Student: The target is the small subunit of exodeoxyribonuclease VII from Sulfurimonas, and the site lies mostly along its helices.

Target sequence: MAKEKEGFTEETIDFESKLQNAKKILDTLMNPEITLSDSVKAYEQGMKELTQAQKILEEAEIKITQIKGE

Starting 77-residue minibinder: NEAAEERPEAIRALVRILKSALPEVLEEVQEAKADDPSDTDDGDKDREYELKRLIVSVLGPLVGAIDRVWLLVIALA

The predicted pose of the binder on its target:
């Protein structure tokens, strides 16, 4: 049981990492000296991070549902 | 076992936020990017500012909403 908790904790760490990356990207976008080209690049990276975060959460929700269903 | 029930509900809320908001943000930015400089005359610095503003205005609230709900998940854990 402790190993399963650690596995879930690793998934939440991955999500938080993606969220923190998106927050850093937002900070970069708020820099008034950023170019448009860099803004688009940062936006695309931020959307990628959030999409990966969504996948992590969807997988975690499925796991929680399967464990409870048993 | 209230913590176990509250955490799945918070995770569901995050999934709902992401599912509803990510496609809208993507579409808005893609439409703004598709407003190609070739369709405009010169002096499009105002359009550059508007696209940068749009990106921040849609991404900022999305990240903030996700962060607020995630803080609740952490507090419930």

Tutor: Every structure and outcome here is computed, with no binding measurements involved.

Student: Would V25A, L62Y and W70R make this binder worse or better?

Tutor: Far worse, by prediction. Val25 originally rests on target Tyr43 and Met47, Leu62 on target Leu50, and Trp70 on target Thr12, Phe15, Glu16 and Leu19. No reliable pose emerges. Arginine may suit that largely nonpolar patch poorly, but no change is isolated.

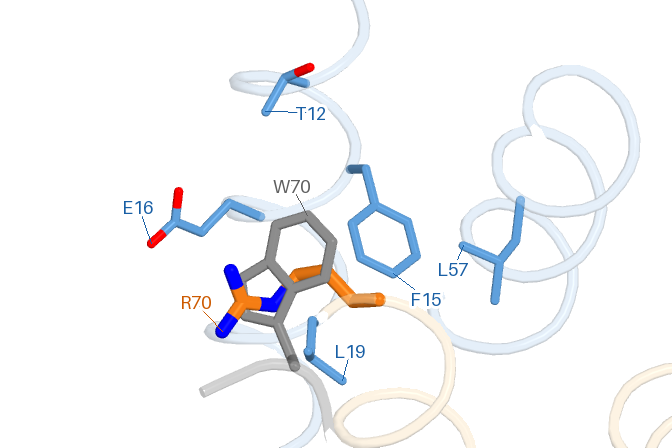
W70R beside target Phe15 and Leu19, with the old side chain gray, the new orange and target residues blue. Each close-up shows one of several predicted models, with close polar atoms joined by dashes; the text counts only contacts that most of the models share.

Student: In what direction would I11M with V15W move binding?

Tutor: Sharply downward in the prediction. Ile11 and Val15, on the first helix, both meet target Leu57. The variant cannot be placed confidently; tryptophan may be too bulky here.

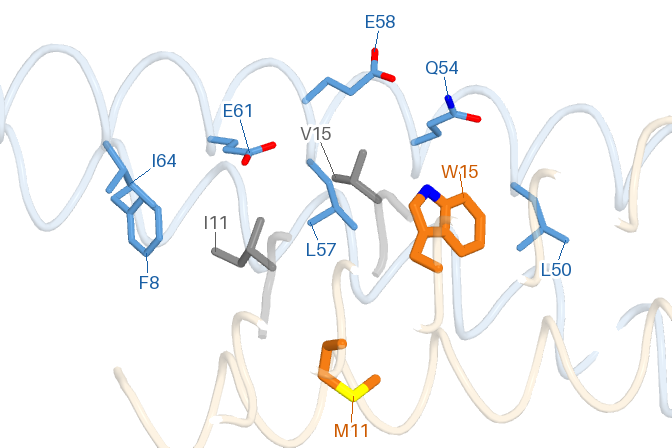
V15W and I11M, overlaid on the earlier pose, near target Leu57 and Glu58.

Student: Do V25G and E48W give the target a stronger partner?

Tutor: No, a weaker one is predicted, with an uncertain pose. Glycine removes the side chain touching target Tyr43 and Met47 and may loosen the helix, while tryptophan could crowd target Leu36, where Glu48 rests.

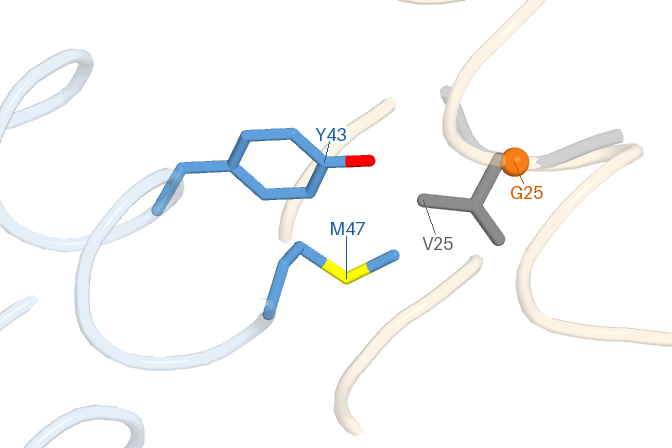
V25G beside target Tyr43 and Met47.

Student: Is the effect of P8W with E48R positive, negative or null?

Tutor: Strongly negative for computed affinity. Pro8 meets target Ile64, and Glu48 target Leu36. Larger residues might disturb both ends of the interface, though no dependable pose shows how.

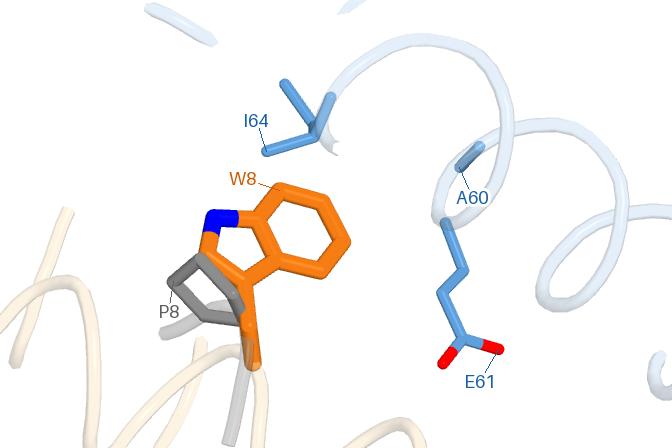
P8W near target Ala60, Glu61 and Ile64.

Student: How do E48F and K52Y alter the interaction?

Tutor: The modelled interaction is greatly diminished. Both original residues touch target Leu36, and Lys52 hydrogen-bonds to the backbone of target Ile34. The new placement is unresolved, but two rings may fit badly against that loop.

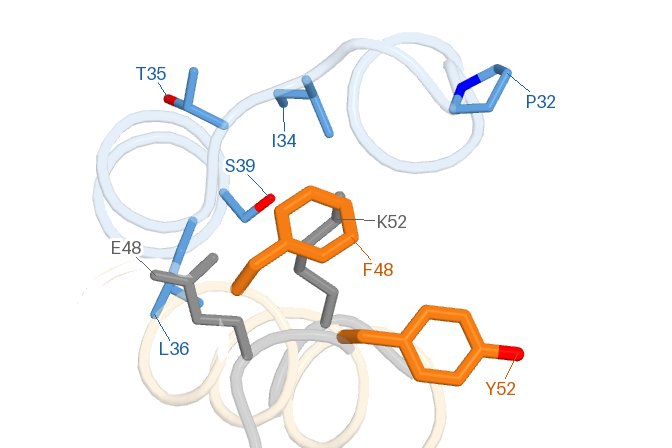
K52Y and E48F, overlaid on the earlier pose, near target Ile34 and Leu36.

Student: Would K19R with D67V bind any differently from the running best?

Tutor: Yes, much more weakly by prediction, without a trustworthy pose. Lys19 only grazes target Gln54 and Glu58, while Asp67 forms a salt bridge with target Lys23. Valine cannot keep that bridge, although either change could be responsible.

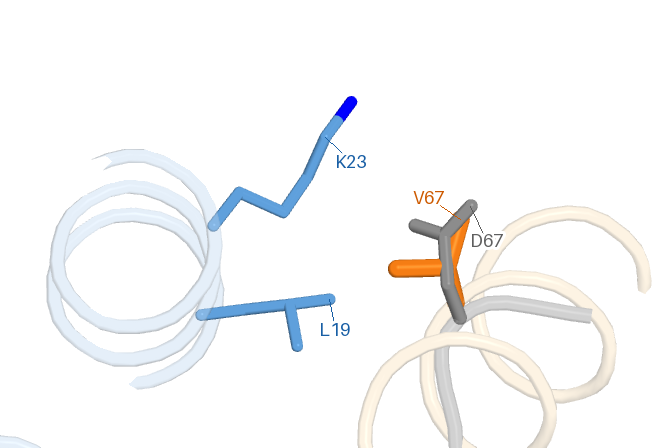
D67V beside target Leu19 and Lys23.

Student: Would K33Y make binding worse or better?

Tutor: Neither, as modelled. Lys33 brushes target Val40, and tyrosine lies against it more fully, apparently to little benefit. The starting design remains the running best.

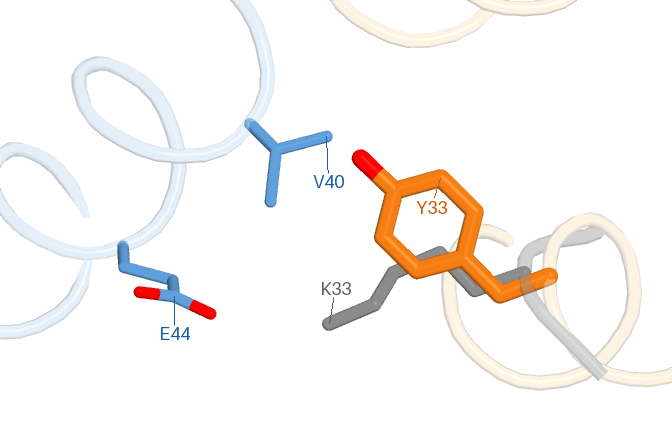
K33Y near target Val40 and Glu44.

Student: Which way would I66V move binding?

Tutor: Upward by prediction, making this the running best. On the second helix, Ile66 presses against target Leu19, whereas valine only skims target Phe15 and Leu19. Binder Lys52 also gains contact with target Ser39. Trimming one carbon may let the helix settle better.

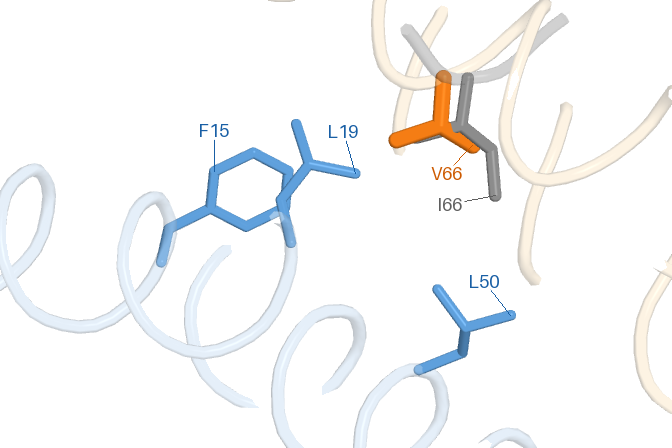
I66V among target Phe15, Leu19 and Leu50.

Student: Do R7L, D42G and A77Q make a stronger partner?

Tutor: Yes, a stronger one is predicted, and all three carry forward. The pose shifts: position 7 trades target Phe8 for Glu61, and Gln77 reaches target Phe8, where alanine had no lasting contact. Binder Ile11 adds target Glu58 and Glu61, while position 42 stays off the interface. The credit cannot be divided.

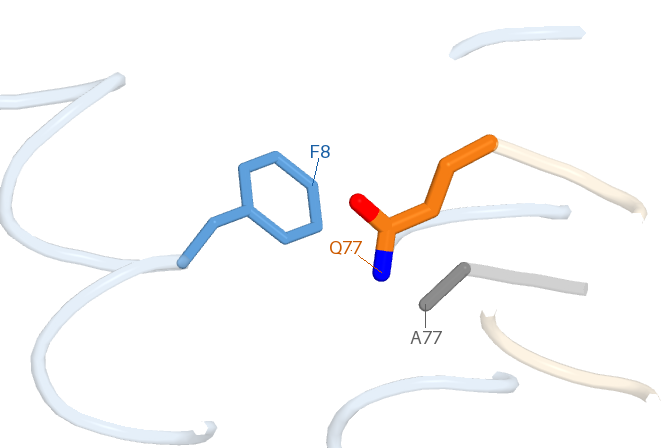
A77Q beside target Phe8, with the old binder overlaid on the new pose.

Student: What is the effect of I11V, K33Q and K45A on affinity?

Tutor: Strongly negative, as computed. Val11 keeps target Glu58 and Glu61 but loses target Leu57. Positions 33 and 45 make no stable contact before or after, so lost hydrophobic packing is a plausible cause.

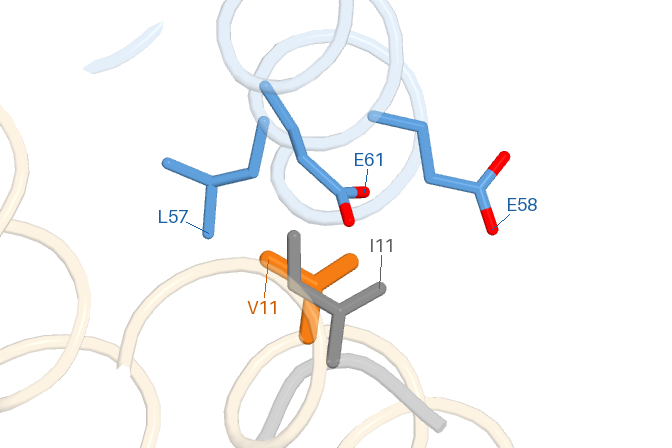
I11V beside target Leu57, Glu58 and Glu61.

Student: How does A4D alter the interaction?

Tutor: The predicted interaction is greatly diminished. Neither residue holds the target, yet binder Leu7, Leu14 and Leu22 lose target Glu61, Gln54 and Glu44 respectively, despite gains elsewhere. Added negative charge might unsettle the helix near the target's acidic end.

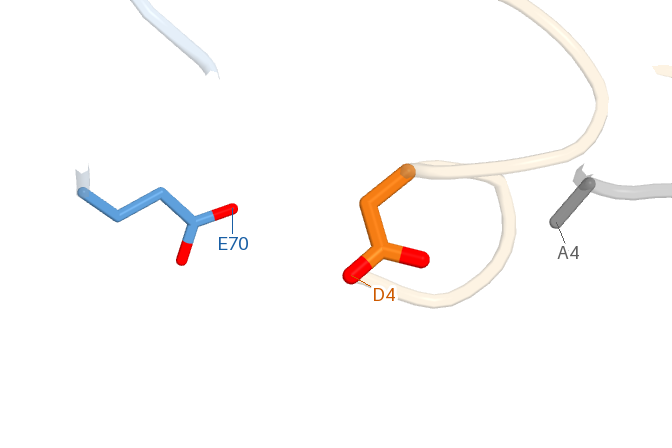
A4D and target Glu70, with the old binder overlaid on the new pose.

Student: Would D44R with D67R bind any differently?

Tutor: Yes, more strongly by prediction, and both join the running best. Position 44 stays out of contact. Asp67, by now lacking its salt bridge, touches target Leu19; arginine does too, but sits near the like charge of target Lys23. These contacts do not explain the gain.

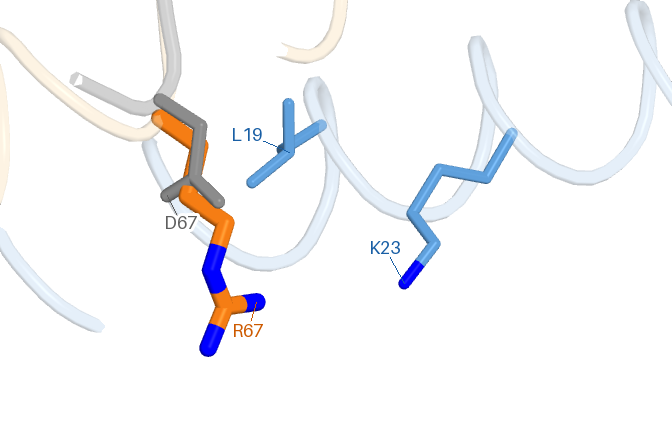
D67R beside target Leu19 and Lys23.

Student: Would V15L, L22A and P37A make the binder worse or better?

Tutor: Worse, as modelled. Position 15 keeps target Gln54, and loop position 37 stays clear. Leu22's packing against target Tyr43 and Glu44 gives way to a backbone hydrogen bond with that tyrosine, which also loses binder Leu59. Leaving the ring less covered may be costly.

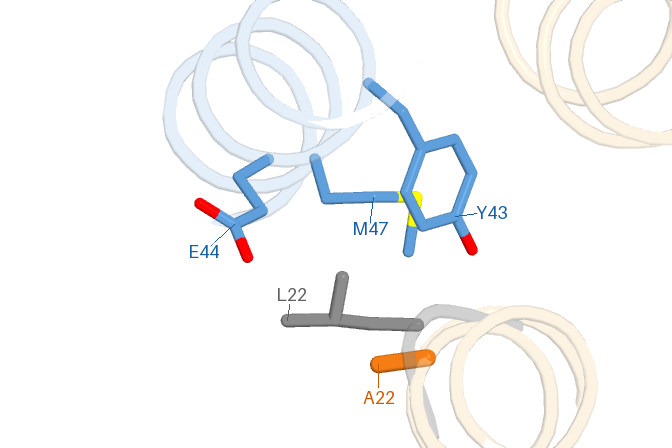
L22A near target Tyr43, Glu44 and Met47.

Student: In what direction would L26R move binding?

Tutor: Downward, in the prediction. Binder Leu26 hardly reaches target Val40 and Glu44, while arginine forms a salt bridge with the latter. That pairing may not repay the cost of shedding water and immobilizing a long side chain.

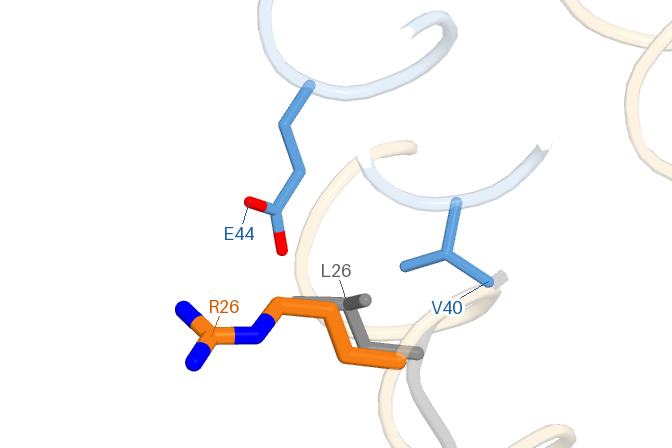
L26R beside target Val40 and Glu44.

Student: Does L26R together with K19R make a stronger partner?

Tutor: No, a weaker one is expected. The bridge to target Glu44 appears again, and neither residue at binder position 19 engages the target, so Arg19 seems to offer no rescue.

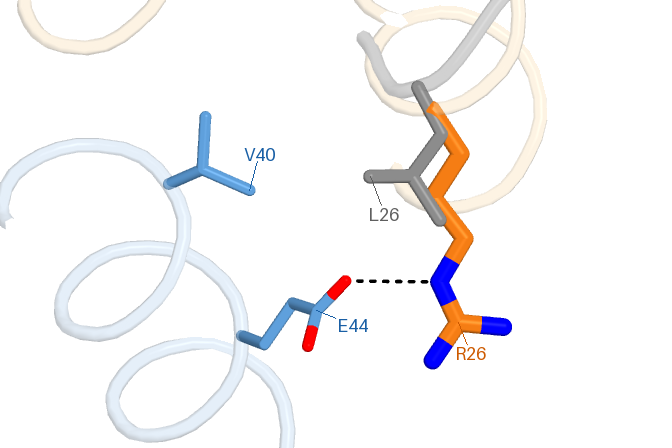
L26R in this variant, near target Val40 and Glu44.

Student: Is the effect of E5Q with K19R positive, negative or null?

Tutor: Essentially null for predicted affinity. Glutamine loses Glu5's faint touch on target Lys68, and position 19 remains free. This suggests L26R is the liability in the previous pair.

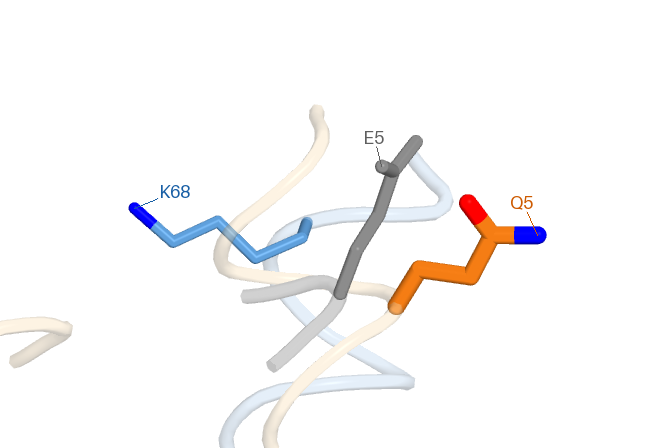
E5Q near target Lys68.

Student: How do E5M and V69T alter the interaction?

Tutor: They leave it about the same, as computed. Met5 has no lasting contact, and Thr69 meets target Leu57 as valine does, probably because their branched shapes are alike.

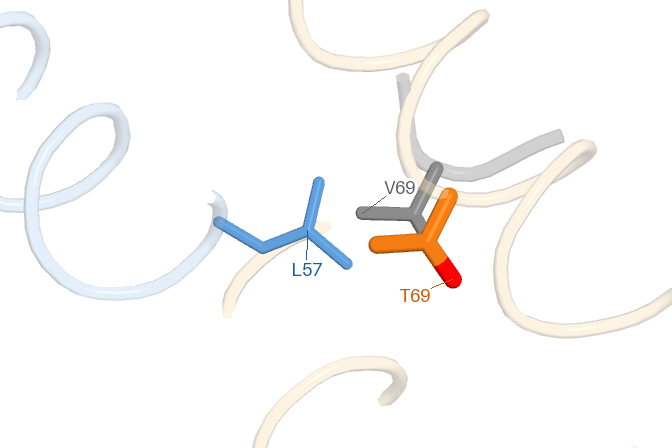
V69T beside target Leu57.

Student: Would E5L, R67Y and W70F bind any differently?

Tutor: Essentially no differently, by prediction. Leu5 is off the interface, Tyr67 keeps target Leu19, and Phe70 retains tryptophan's contacts with target Thr12, Phe15 and Leu57. A smaller aromatic ring seems sufficient there.

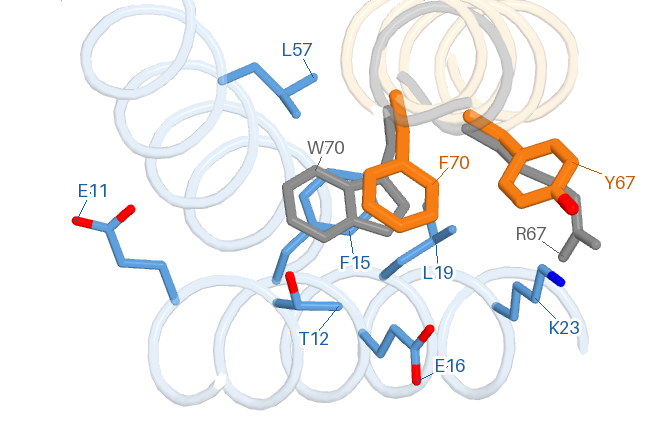
W70F and R67Y near target Thr12, Phe15, Leu19 and Leu57.

Student: Would I11V with V25L make binding worse or better?

Tutor: Worse, in the model. Position 25 still meets target Tyr43, but Val11 again loses target Leu57, and binder Glu48 loses target Leu36. The repetition casts suspicion on I11V, though it never appears alone.

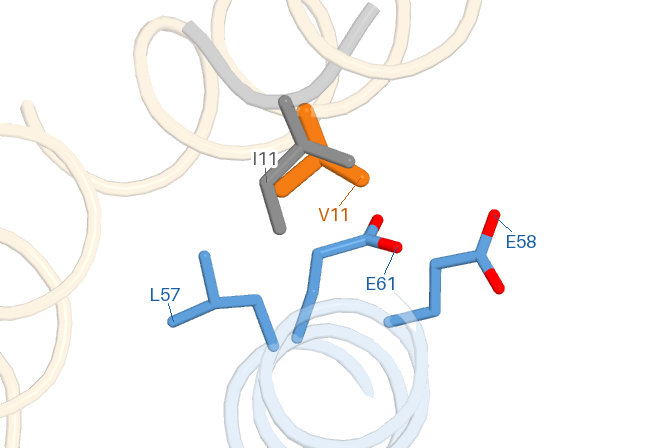
I11V in this variant, near target Leu57, Glu58 and Glu61.

Student: Which design is best overall?

Tutor: The one carrying R7L, D42G, D44R, I66V, D67R and A77Q, predicted to bind far better than the start, with a confidently modelled interface.

Its sequence: NEAAEELPEAIRALVRILKSALPEVLEEVQEAKADDPSDTDGGRKDREYELKRLIVSVLGPLVGAVRRVWLLVIALQ

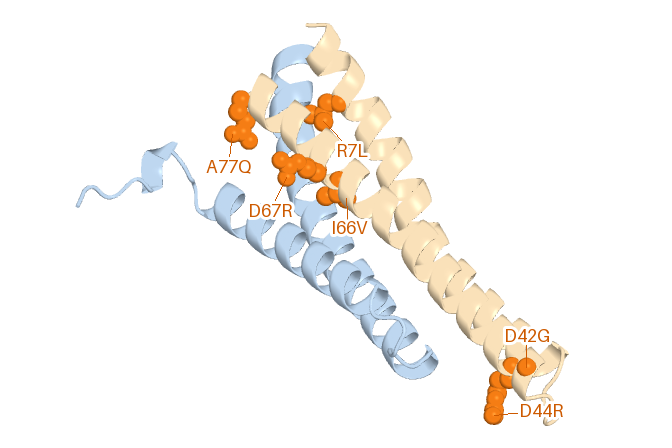
The final complex, with the target pale blue, the binder pale orange and changed side chains as orange spheres.

Student: What does this target want from a binder?

Tutor: The predictions favor two helices presenting a closely fitted, mostly nonpolar face. Binder Leu22, Val25, Ile55, Val58 and Leu59 surround target Tyr43, while binder Leu18 and Leu62 cover target Met47. Near target Phe15 and Leu57, they favor isoleucine's reach at 11, the smaller valine at 66 and an aromatic ring at 70. At the other end, binder Lys52 hydrogen-bonds to the target's loop backbone.

They disfavor aspartate at 4 and arginine at 26, despite the latter's salt bridge. Less certainly, because those changes come in groups, they discourage shrinking 11, 22 or 25, placing large rings at 8, 15, 48 or 52, and putting arginine at 70.